# Nanobody substitutions at the helix and strand surface of a PepSY domain protein

The surface covered by this nanobody combined a helix near the target's C-terminal end, neighbouring strands, and a short stretch of loop and helix, with hydrophobic side chains lying among charged ones. The target was a PepSY domain-containing protein from Sulfolobaceae, possibly just one domain of it.

Target sequence: MDEEIKSITISTLKKLIGDFDINTLEIKFYQSFKDRYDIYGKFQNKDGVYEFAISVDKKGNIKRDHVNLITPRKVIDEIDKKVHSE

Starting nanobody: QWQLVESGGGLVQAGGSLRLSCTASGRTSRIAATGWYRQTAGNEREWVAYIFADGGTLYADSVKGRFTISRDNAKNTVYLQMNSLKPEDTAVYYCAALWRSTDPRGPRRILRSWGQGTPVTVSS

Folding the sequences together gives this model.
Amino acid sequence: MDEEIKSITISTLKKLIGDFDINTLEIKFYQSFKDRYDIYGKFQNKDGVYEFAISVDKKGNIKRDHVNLITPRKVIDEIDKKVHSE
Amino acid sequence: QWQLVESGGGLVQAGGSLRLSCTASGRTSRIAATGWYRQTAGNEREWVAYIFADGGTLYADSVKGRFTISRDNAKNTVYLQMNSLKPEDTAVYYCAALWRSTDPRGPRRILRSWGQGTPVTVSS
Repeated sequence: MDEEIKSITISTLKKLIGDFDINTLEIKFYQSFKDRYDIYGKFQNKDGVYEFAISVDKKGNIKRDHVNLITPRKVIDEIDKKVHSE
Repeated sequence: QWQLVESGGGLVQAGGSLRLSCTASGRTSRIAATGWYRQTAGNEREWVAYIFADGGTLYADSVKGRFTISRDNAKNTVYLQMNSLKPEDTAVYYCAALWRSTDPRGPRRILRSWGQGTPVTVSS
């Protein structure tokens, strides 16, 4: 993973939603354009698993900020209960 | 593994009701949760409701009090009863089955498989 893209992603996500578990960050795909980066991936925090689609220009301005909770924490916890009981 | 088939979508007037069905076939014993998601054009899928193996449920704030998720274990079918429908409920609705990977060498990820979707249109 490109360290520049990772750094931009972390900085942008912290601005958008605050702290999250950096060790859960997965960048699925990114594209570098002349004027911006388009970055797609997922991460987790206390609320659950998020997916994101962000765009950041070369000056650091956020142009797209789609960040969506896809799996709530309670769902993760209930799934883990089933696995543990097996 | 398993297949999910959604049904019950259609066109309905605001204030009306629909019941969506999600029938699972195949080796379903590993499913830990079944959920409904929805997607509008140009947006990502958003979760709507879940039902867990023990019967517990969870709802998104936007649908609480209007939608009810339930399960008929004899039919391997999960239902989403949608009441008091609004135009903003217009979306393609997807059923999803969720479980934990069991690969002992890899991280224990939550895996998700989708049905093909059933469109719901709520007219004003």

All structures and effects were computed, and none was measured by experiment. Numbering runs sequentially along each chain and follows no antibody scheme. The starting design had no reliable pose, so its contacts could not be assigned.

## 1. Ala32 to Trp

The binder's Ala32, in CDR1, was changed to Trp. Against the starting design, this was predicted to give a poorer binder, and it was dropped. The pose remained uncertain, though the much larger indole ring may have been hard to accommodate.

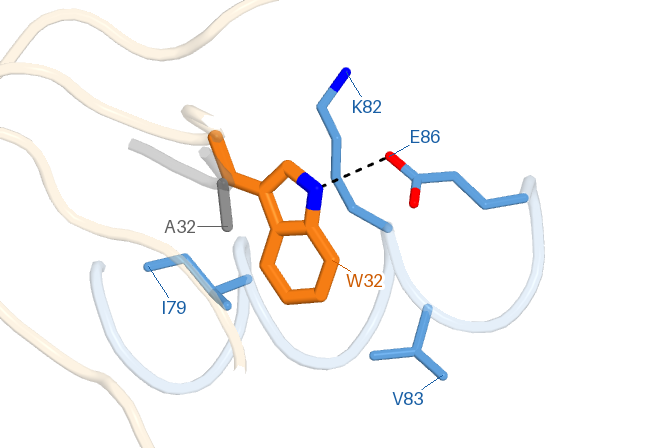
Ala32 to Trp, with the old side chain gray, the new one orange, and target residues Ile79, Lys82, Val83 and Glu86 blue. Only one of the repeated predictions is pictured each time, with dashes for its possible hydrogen bonds; the text goes by what most predictions agree on, which may be fewer bonds.

## 2. Phe52 to His

In CDR2, the binder's Phe52 became His. This design was expected to bind less avidly than the start and was set aside. Histidine offered a smaller, more polar ring, but there was no dependable pose to connect that to the result.

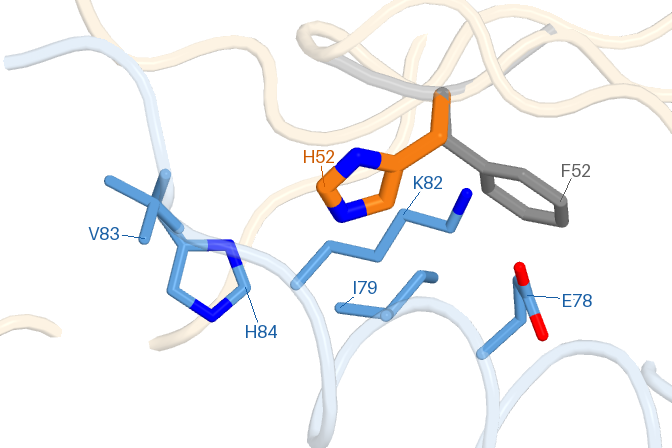
Phe52 to His, with the old binder laid onto the new pose beside target residues Glu78, Ile79, Lys82, Val83 and His84.

## 3. Ile31 to Tyr

The substitution modelled here was Ile31 to Tyr in CDR1, and it appeared to leave binding about the same, so Ile stayed. The tyrosine only grazed the target's Lys82, probably too lightly to matter.

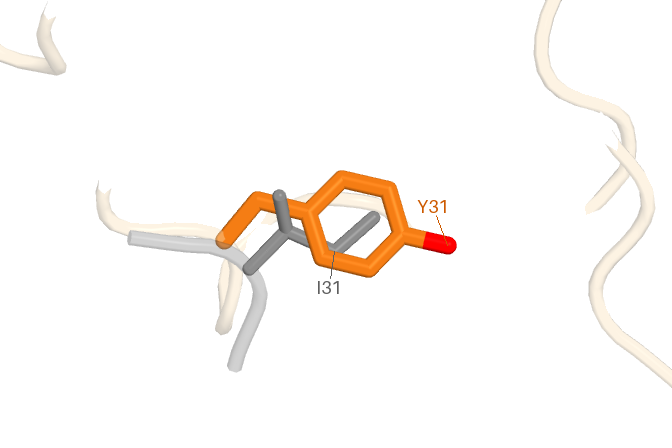
Ile31 to Tyr, with no target residue close enough to be drawn.

## 4. Phe52 to Leu

Once Leu replaced Phe52 in CDR2, the nanobody became a weaker predicted binder, and Phe was retained. No clear pose emerged. Leucine is also hydrophobic, which suggested that the size or flat shape of the phenyl ring mattered too.

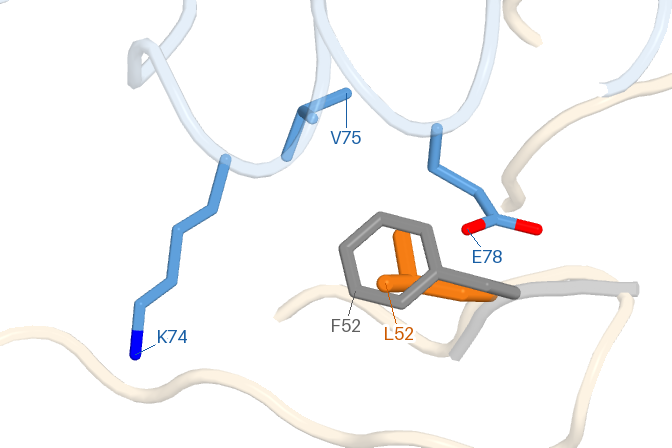
Phe52 to Leu, beside target residues Lys74, Val75 and Glu78.

## 5. Ile110 to Arg

The binder's Ile110, in CDR3, was changed to Arg. Compared with the start, the prediction was a poorer binder, so Ile remained. Contacts could not be trusted, but the substitution may have put a charge where a hydrophobic side chain fitted better.

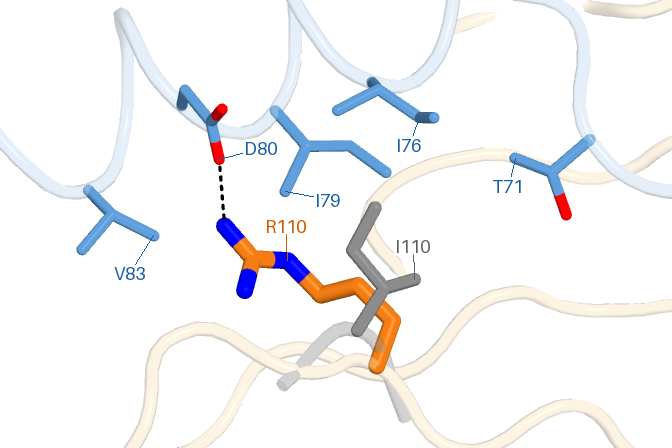
Ile110 to Arg, with target residues Thr71, Ile76, Ile79, Asp80 and Val83.

## 6. Tyr50 to Met

In CDR2, Tyr50 became Met. The resulting binder was expected to hold the target less avidly than the start and was discarded. Methionine lacks both the ring and the hydroxyl of tyrosine, and the unsettled pose could not show whether either loss was responsible.

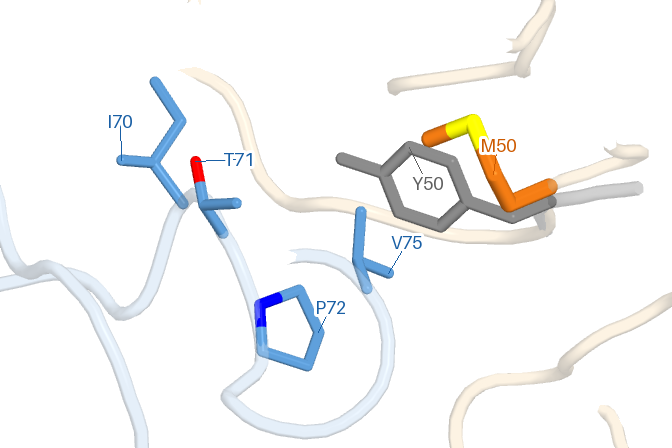
Tyr50 to Met, near target residues Ile70, Thr71, Pro72 and Val75.

## 7. Arg112 to Glu

This design reversed a charge in CDR3 by changing Arg112 to Glu. Modelled binding appeared essentially unaffected, and Arg stayed. The pose was still unresolved, but the tolerance suggested that a positive charge was not essential here.

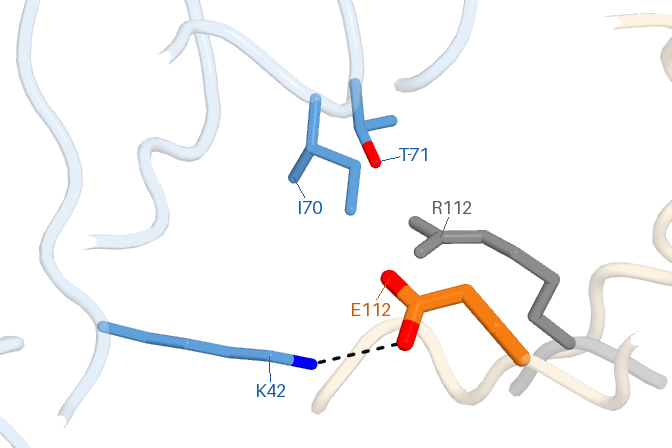
Arg112 to Glu, beside target residues Lys42, Ile70 and Thr71.

## 8. Phe52 to Arg

With Arg in place of Phe52 in CDR2, the nanobody became a weaker binder in the prediction, and the start remained the best design so far. Again there was no reliable pose. Since His, Leu and Arg had all fallen short, the position seemed to prefer a nonpolar aromatic ring.

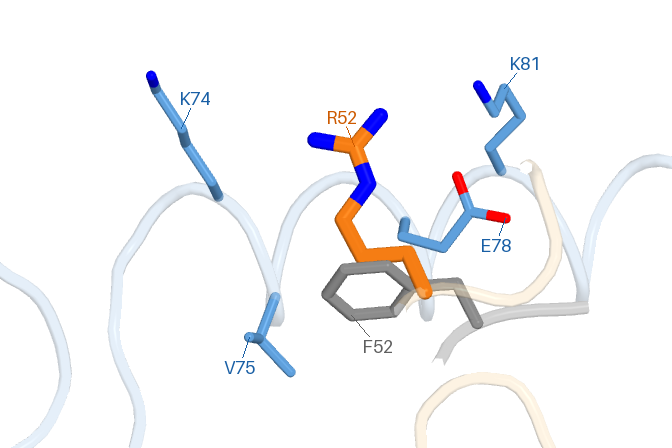
Phe52 to Arg, with target residues Lys74, Val75, Glu78 and Lys81.

## 9. Arg108 to Tyr

The binder's Arg108, in CDR3, was changed to Tyr. Against the start, this was predicted to leave binding roughly unchanged, and it was not kept. The ring merely brushed the target's Gln44, apparently adding little.

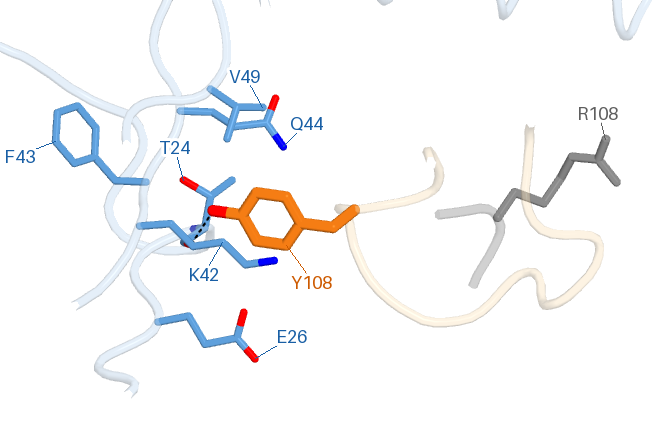
Arg108 to Tyr, with the old binder laid onto the new pose near target residues including Thr24, Glu26, Lys42 and Gln44.

## 10. Asp54 to Ser

In CDR2, Asp54 became Ser. This binder was expected to bind more avidly than the start and became the best design so far.

Ser54 formed a hydrogen bond to the target's Glu78. A likely explanation was that the acidic aspartate had been repelled by that glutamate, whereas a small, neutral hydroxyl could donate a hydrogen bond to it.

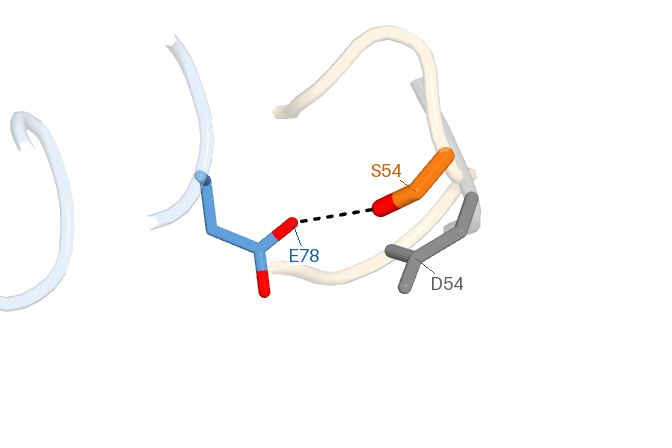
Asp54 to Ser, beside the target's Glu78.

## 11. Ala32 to Gly and Arg112 to Tyr

This design combined Ala32 to Gly in CDR1 with Arg112 to Tyr in CDR3. The alanine had rested against the target's Ile79 and Lys82, and the arginine had hydrogen-bonded to its Thr71. In the model, the pair appeared to enhance binding greatly, and both were carried forward with Ser54.

Gly32 hardly touched the alanine's former partners, while Tyr112 kept the Thr71 bond and packed against the target's Lys42. Elsewhere, the binder's Tyr37 gained a hydrogen bond to Thr71, and its Arg109 and Ile110 settled against the target's Glu26 and Val49, respectively. Packing was lost between binder Leu58 and target Pro72, and between binder Arg100 and target Ile79.

Glycine may have made room for the helix while the tyrosine ring covered the hydrocarbon part of the lysine. Neither substitution was tried alone, so the credit could not be divided.

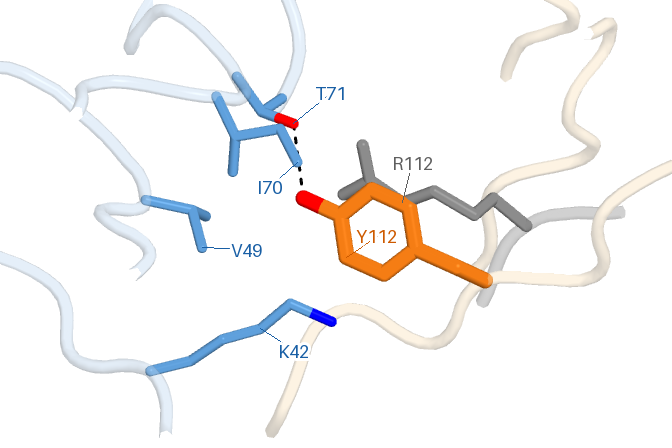
Arg112 to Tyr, with target residues Lys42, Val49, Ile70 and Thr71.

## 12. Arg100 to Thr and Tyr112 to Ile

In CDR3, Arg100 became Thr and Tyr112 became Ile. The arginine had formed a salt bridge with the target's Asp80 and leaned on its Val83, while the tyrosine had engaged its Lys42 and Thr71. Once both were introduced, predicted binding was weaker than for the best design so far, and neither was kept.

Thr100 only skimmed target Ile79 and Val83, as Ile112 did target Ile70 and Thr71. Binder Tyr37 lost its bond to Thr71 and binder Trp114 its packing on Ile70, although Leu58 regained the target's Pro72. The shorter, branched side chains probably lacked the necessary reach, but their separate costs were unknown.

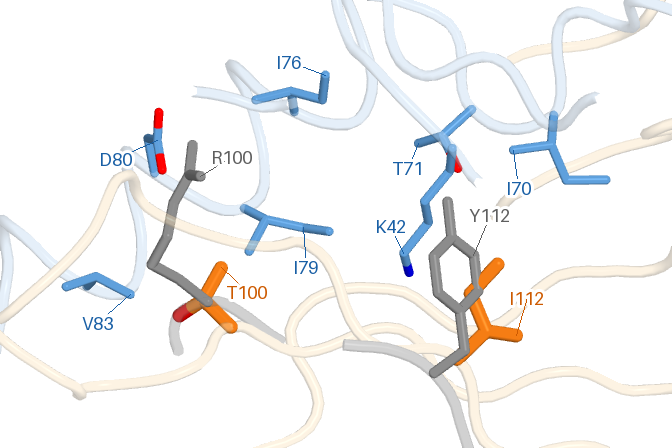
Arg100 to Thr and Tyr112 to Ile, among target residues including Lys42, Thr71, Asp80 and Val83.

## 13. Ala33 to Val

Ala33 in CDR1, which had packed against the target's Ile79, was changed to Val. Against the best design so far, the prediction was a largely unchanged binder, so Ala stayed.

Valine reached the target's Val75 and Glu78 as well as Ile79. Binder Ile31 gained a backbone hydrogen bond to target Lys82, and binder Phe52 and Leu58 met target Lys74 and Pro72, respectively. However, the binder's Ala53 came away from Lys82 and its Ser54 lost the Glu78 bond. The gains and losses plausibly cancelled.

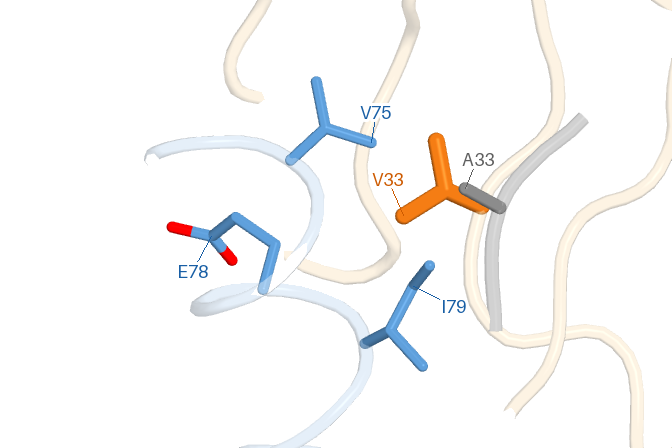
Ala33 to Val, beside target residues Val75, Glu78 and Ile79.

## 14. Gly106 to Tyr

Gly106 in CDR3, which had made no lasting contact with the target, became Tyr. This binder was expected to bind more avidly than the best design so far, and the substitution was carried forward.

The tyrosine had no consistent target partner either, so its own contacts did not explain the gain. Nearby, the binder's Arg108 acquired a backbone hydrogen bond to the target's Gln44. Replacing a flexible glycine may have favored a loop shape suited to that strand.

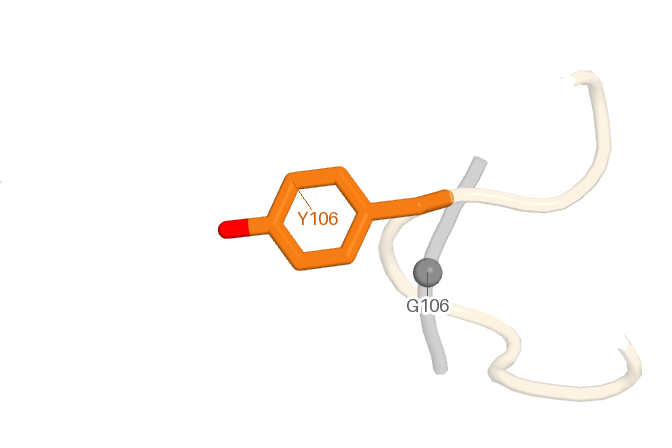
Gly106 to Tyr, with no target residue near enough to be shown.

## 15. Gly32 to Phe

The substitution modelled here was Gly32 to Phe in CDR1, where glycine had only lightly touched the target's Ile79 and Lys82. It appeared to impair binding severely and was rejected.

The ring packed against target Ile79, Lys82, Val83 and Glu86. However, binder Ser29 lost its backbone hydrogen bond to Lys82, and binder Tyr112 lost its packing on target Val49. Together with the earlier Trp result, this suggested that bulk here disturbed the wider fit even while adding local contact.

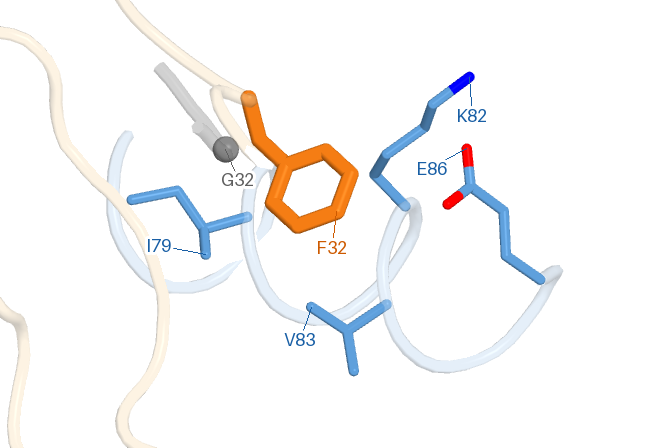
Gly32 to Phe, with target residues Ile79, Lys82, Val83 and Glu86.

## 16. Arg100 to Leu and Arg108 to Leu

Arg100 and Arg108 in CDR3 both became Leu. Arg100 had paired with the target's Asp80 and rested on its Val83. Arg108 had made a salt bridge with the target's Asp21, packed against its Asn23 and formed the backbone bond to its Gln44. With both leucines in place, the nanobody became a weaker predicted binder, so the arginines stayed.

Leu100 packed against target Ile79, Asp80 and Val83, while Leu108 kept only the backbone bond. Binder Arg109 gained a salt bridge with target Glu26 but lost its hydrogen bond to the target's Leu25 backbone. Binder Ile110 and Tyr112 also came off target Ile79 and Val49, respectively. Lost charge pairing was a plausible cause, though the earlier tolerance of Tyr108 cautioned against treating both arginines as essential.

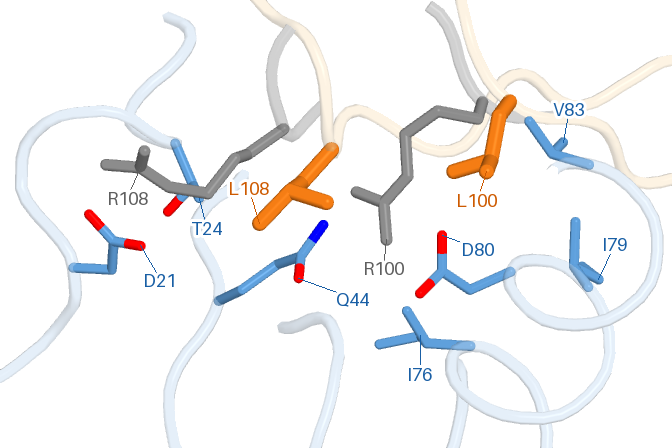
Arg100 to Leu and Arg108 to Leu, among target residues including Asp21, Gln44, Ile79, Asp80 and Val83.

## 17. Arg109 to His and Tyr112 to Leu

In CDR3, Arg109 became His and Tyr112 became Leu. The arginine had lain against the target's Thr24 and Glu26 and hydrogen-bonded to its Leu25 backbone. The tyrosine had covered the target's Lys42 and Val49 and bonded to its Thr71. Against the best design so far, the pair was predicted to give a poorer binder and was dropped.

His109 preserved the packing without the hydrogen bond, and Leu112 made only glancing contact with Lys42 and Thr71. Binder Leu98 shifted from target Ile79 to Thr71, and binder Arg100 left target Val83. Both replacements probably reached less well, and either could have driven the decline.

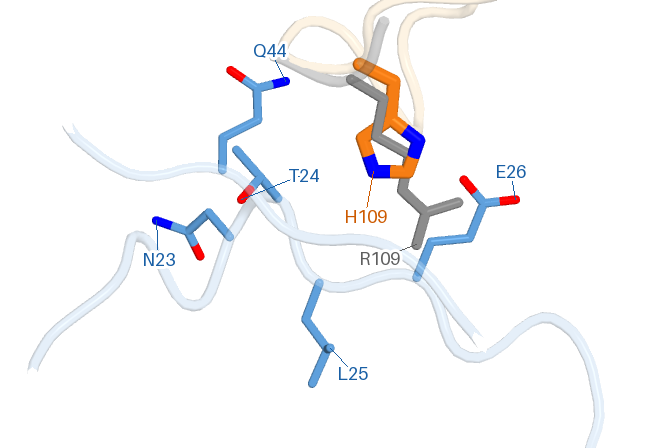
Arg109 to His, with target residues Asn23, Thr24, Leu25, Glu26 and Gln44.

## 18. Ser29 to Gln

Ser29 in CDR1, whose backbone had hydrogen-bonded to the target's Lys82, became Gln. This binder was expected to bind about as avidly as the best design so far, and Ser was retained. Gln29 made the same bond, presumably because a main-chain contact depended little on the side chain.

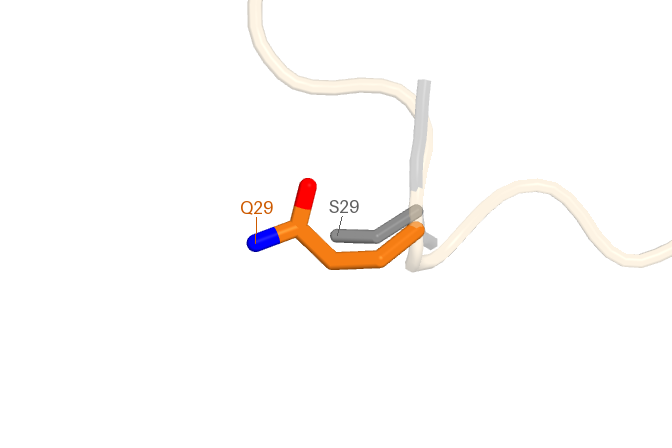
Ser29 to Gln, with no target residue close enough to appear.

## The best design and what the predictions favored

The best design overall carried Ala32 to Gly, Asp54 to Ser, Gly106 to Tyr and Arg112 to Tyr. It was predicted to bind far better than the start, with moderate confidence in its modelled interface.

Final sequence: QWQLVESGGGLVQAGGSLRLSCTASGRTSRIGATGWYRQTAGNEREWVAYIFASGGTLYADSVKGRFTISRDNAKNTVYLQMNSLKPEDTAVYYCAALWRSTDPRYPRRILYSWGQGTPVTVSS

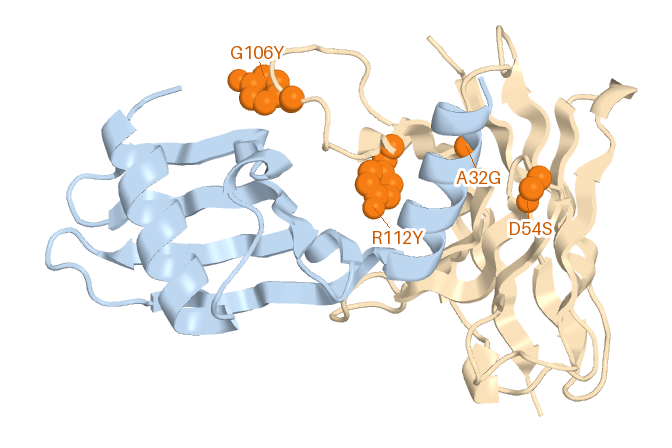
The whole final complex, with the target pale blue, the binder pale orange, and side chains that differ from the start as orange spheres.

Along the target's helix, the predictions favored hydrophobic cover. The binder's Ala33, Leu98 and Ile110 met target Ile79, while its aromatic Tyr50 and Phe52 met target Val75. Framework residues also contributed, although none was varied: Tyr37 and Trp114 lay on target Ile70, Trp47 lay on target Pro72, and Arg45 paired with target Glu51.

In CDR3, the preference was for side chains that could both pack and make polar bonds. Tyr112 spanned the target's Lys42, Val49 and Thr71, Arg100 and Arg108 paired with its Asp80 and Asp21, and Arg109 reached its Leu25 backbone. Support for these came mostly from paired substitutions. Tyr was also favored over Gly at binder position 106, apparently indirectly.

Small residues suited the binder elsewhere, with Gly at position 32 and neutral Ser in place of Asp at 54. The predictions argued against a bulky ring at binder position 32, a positive charge at 110, replacing Tyr50 or Phe52, and shortening the long CDR3 side chains in pairs.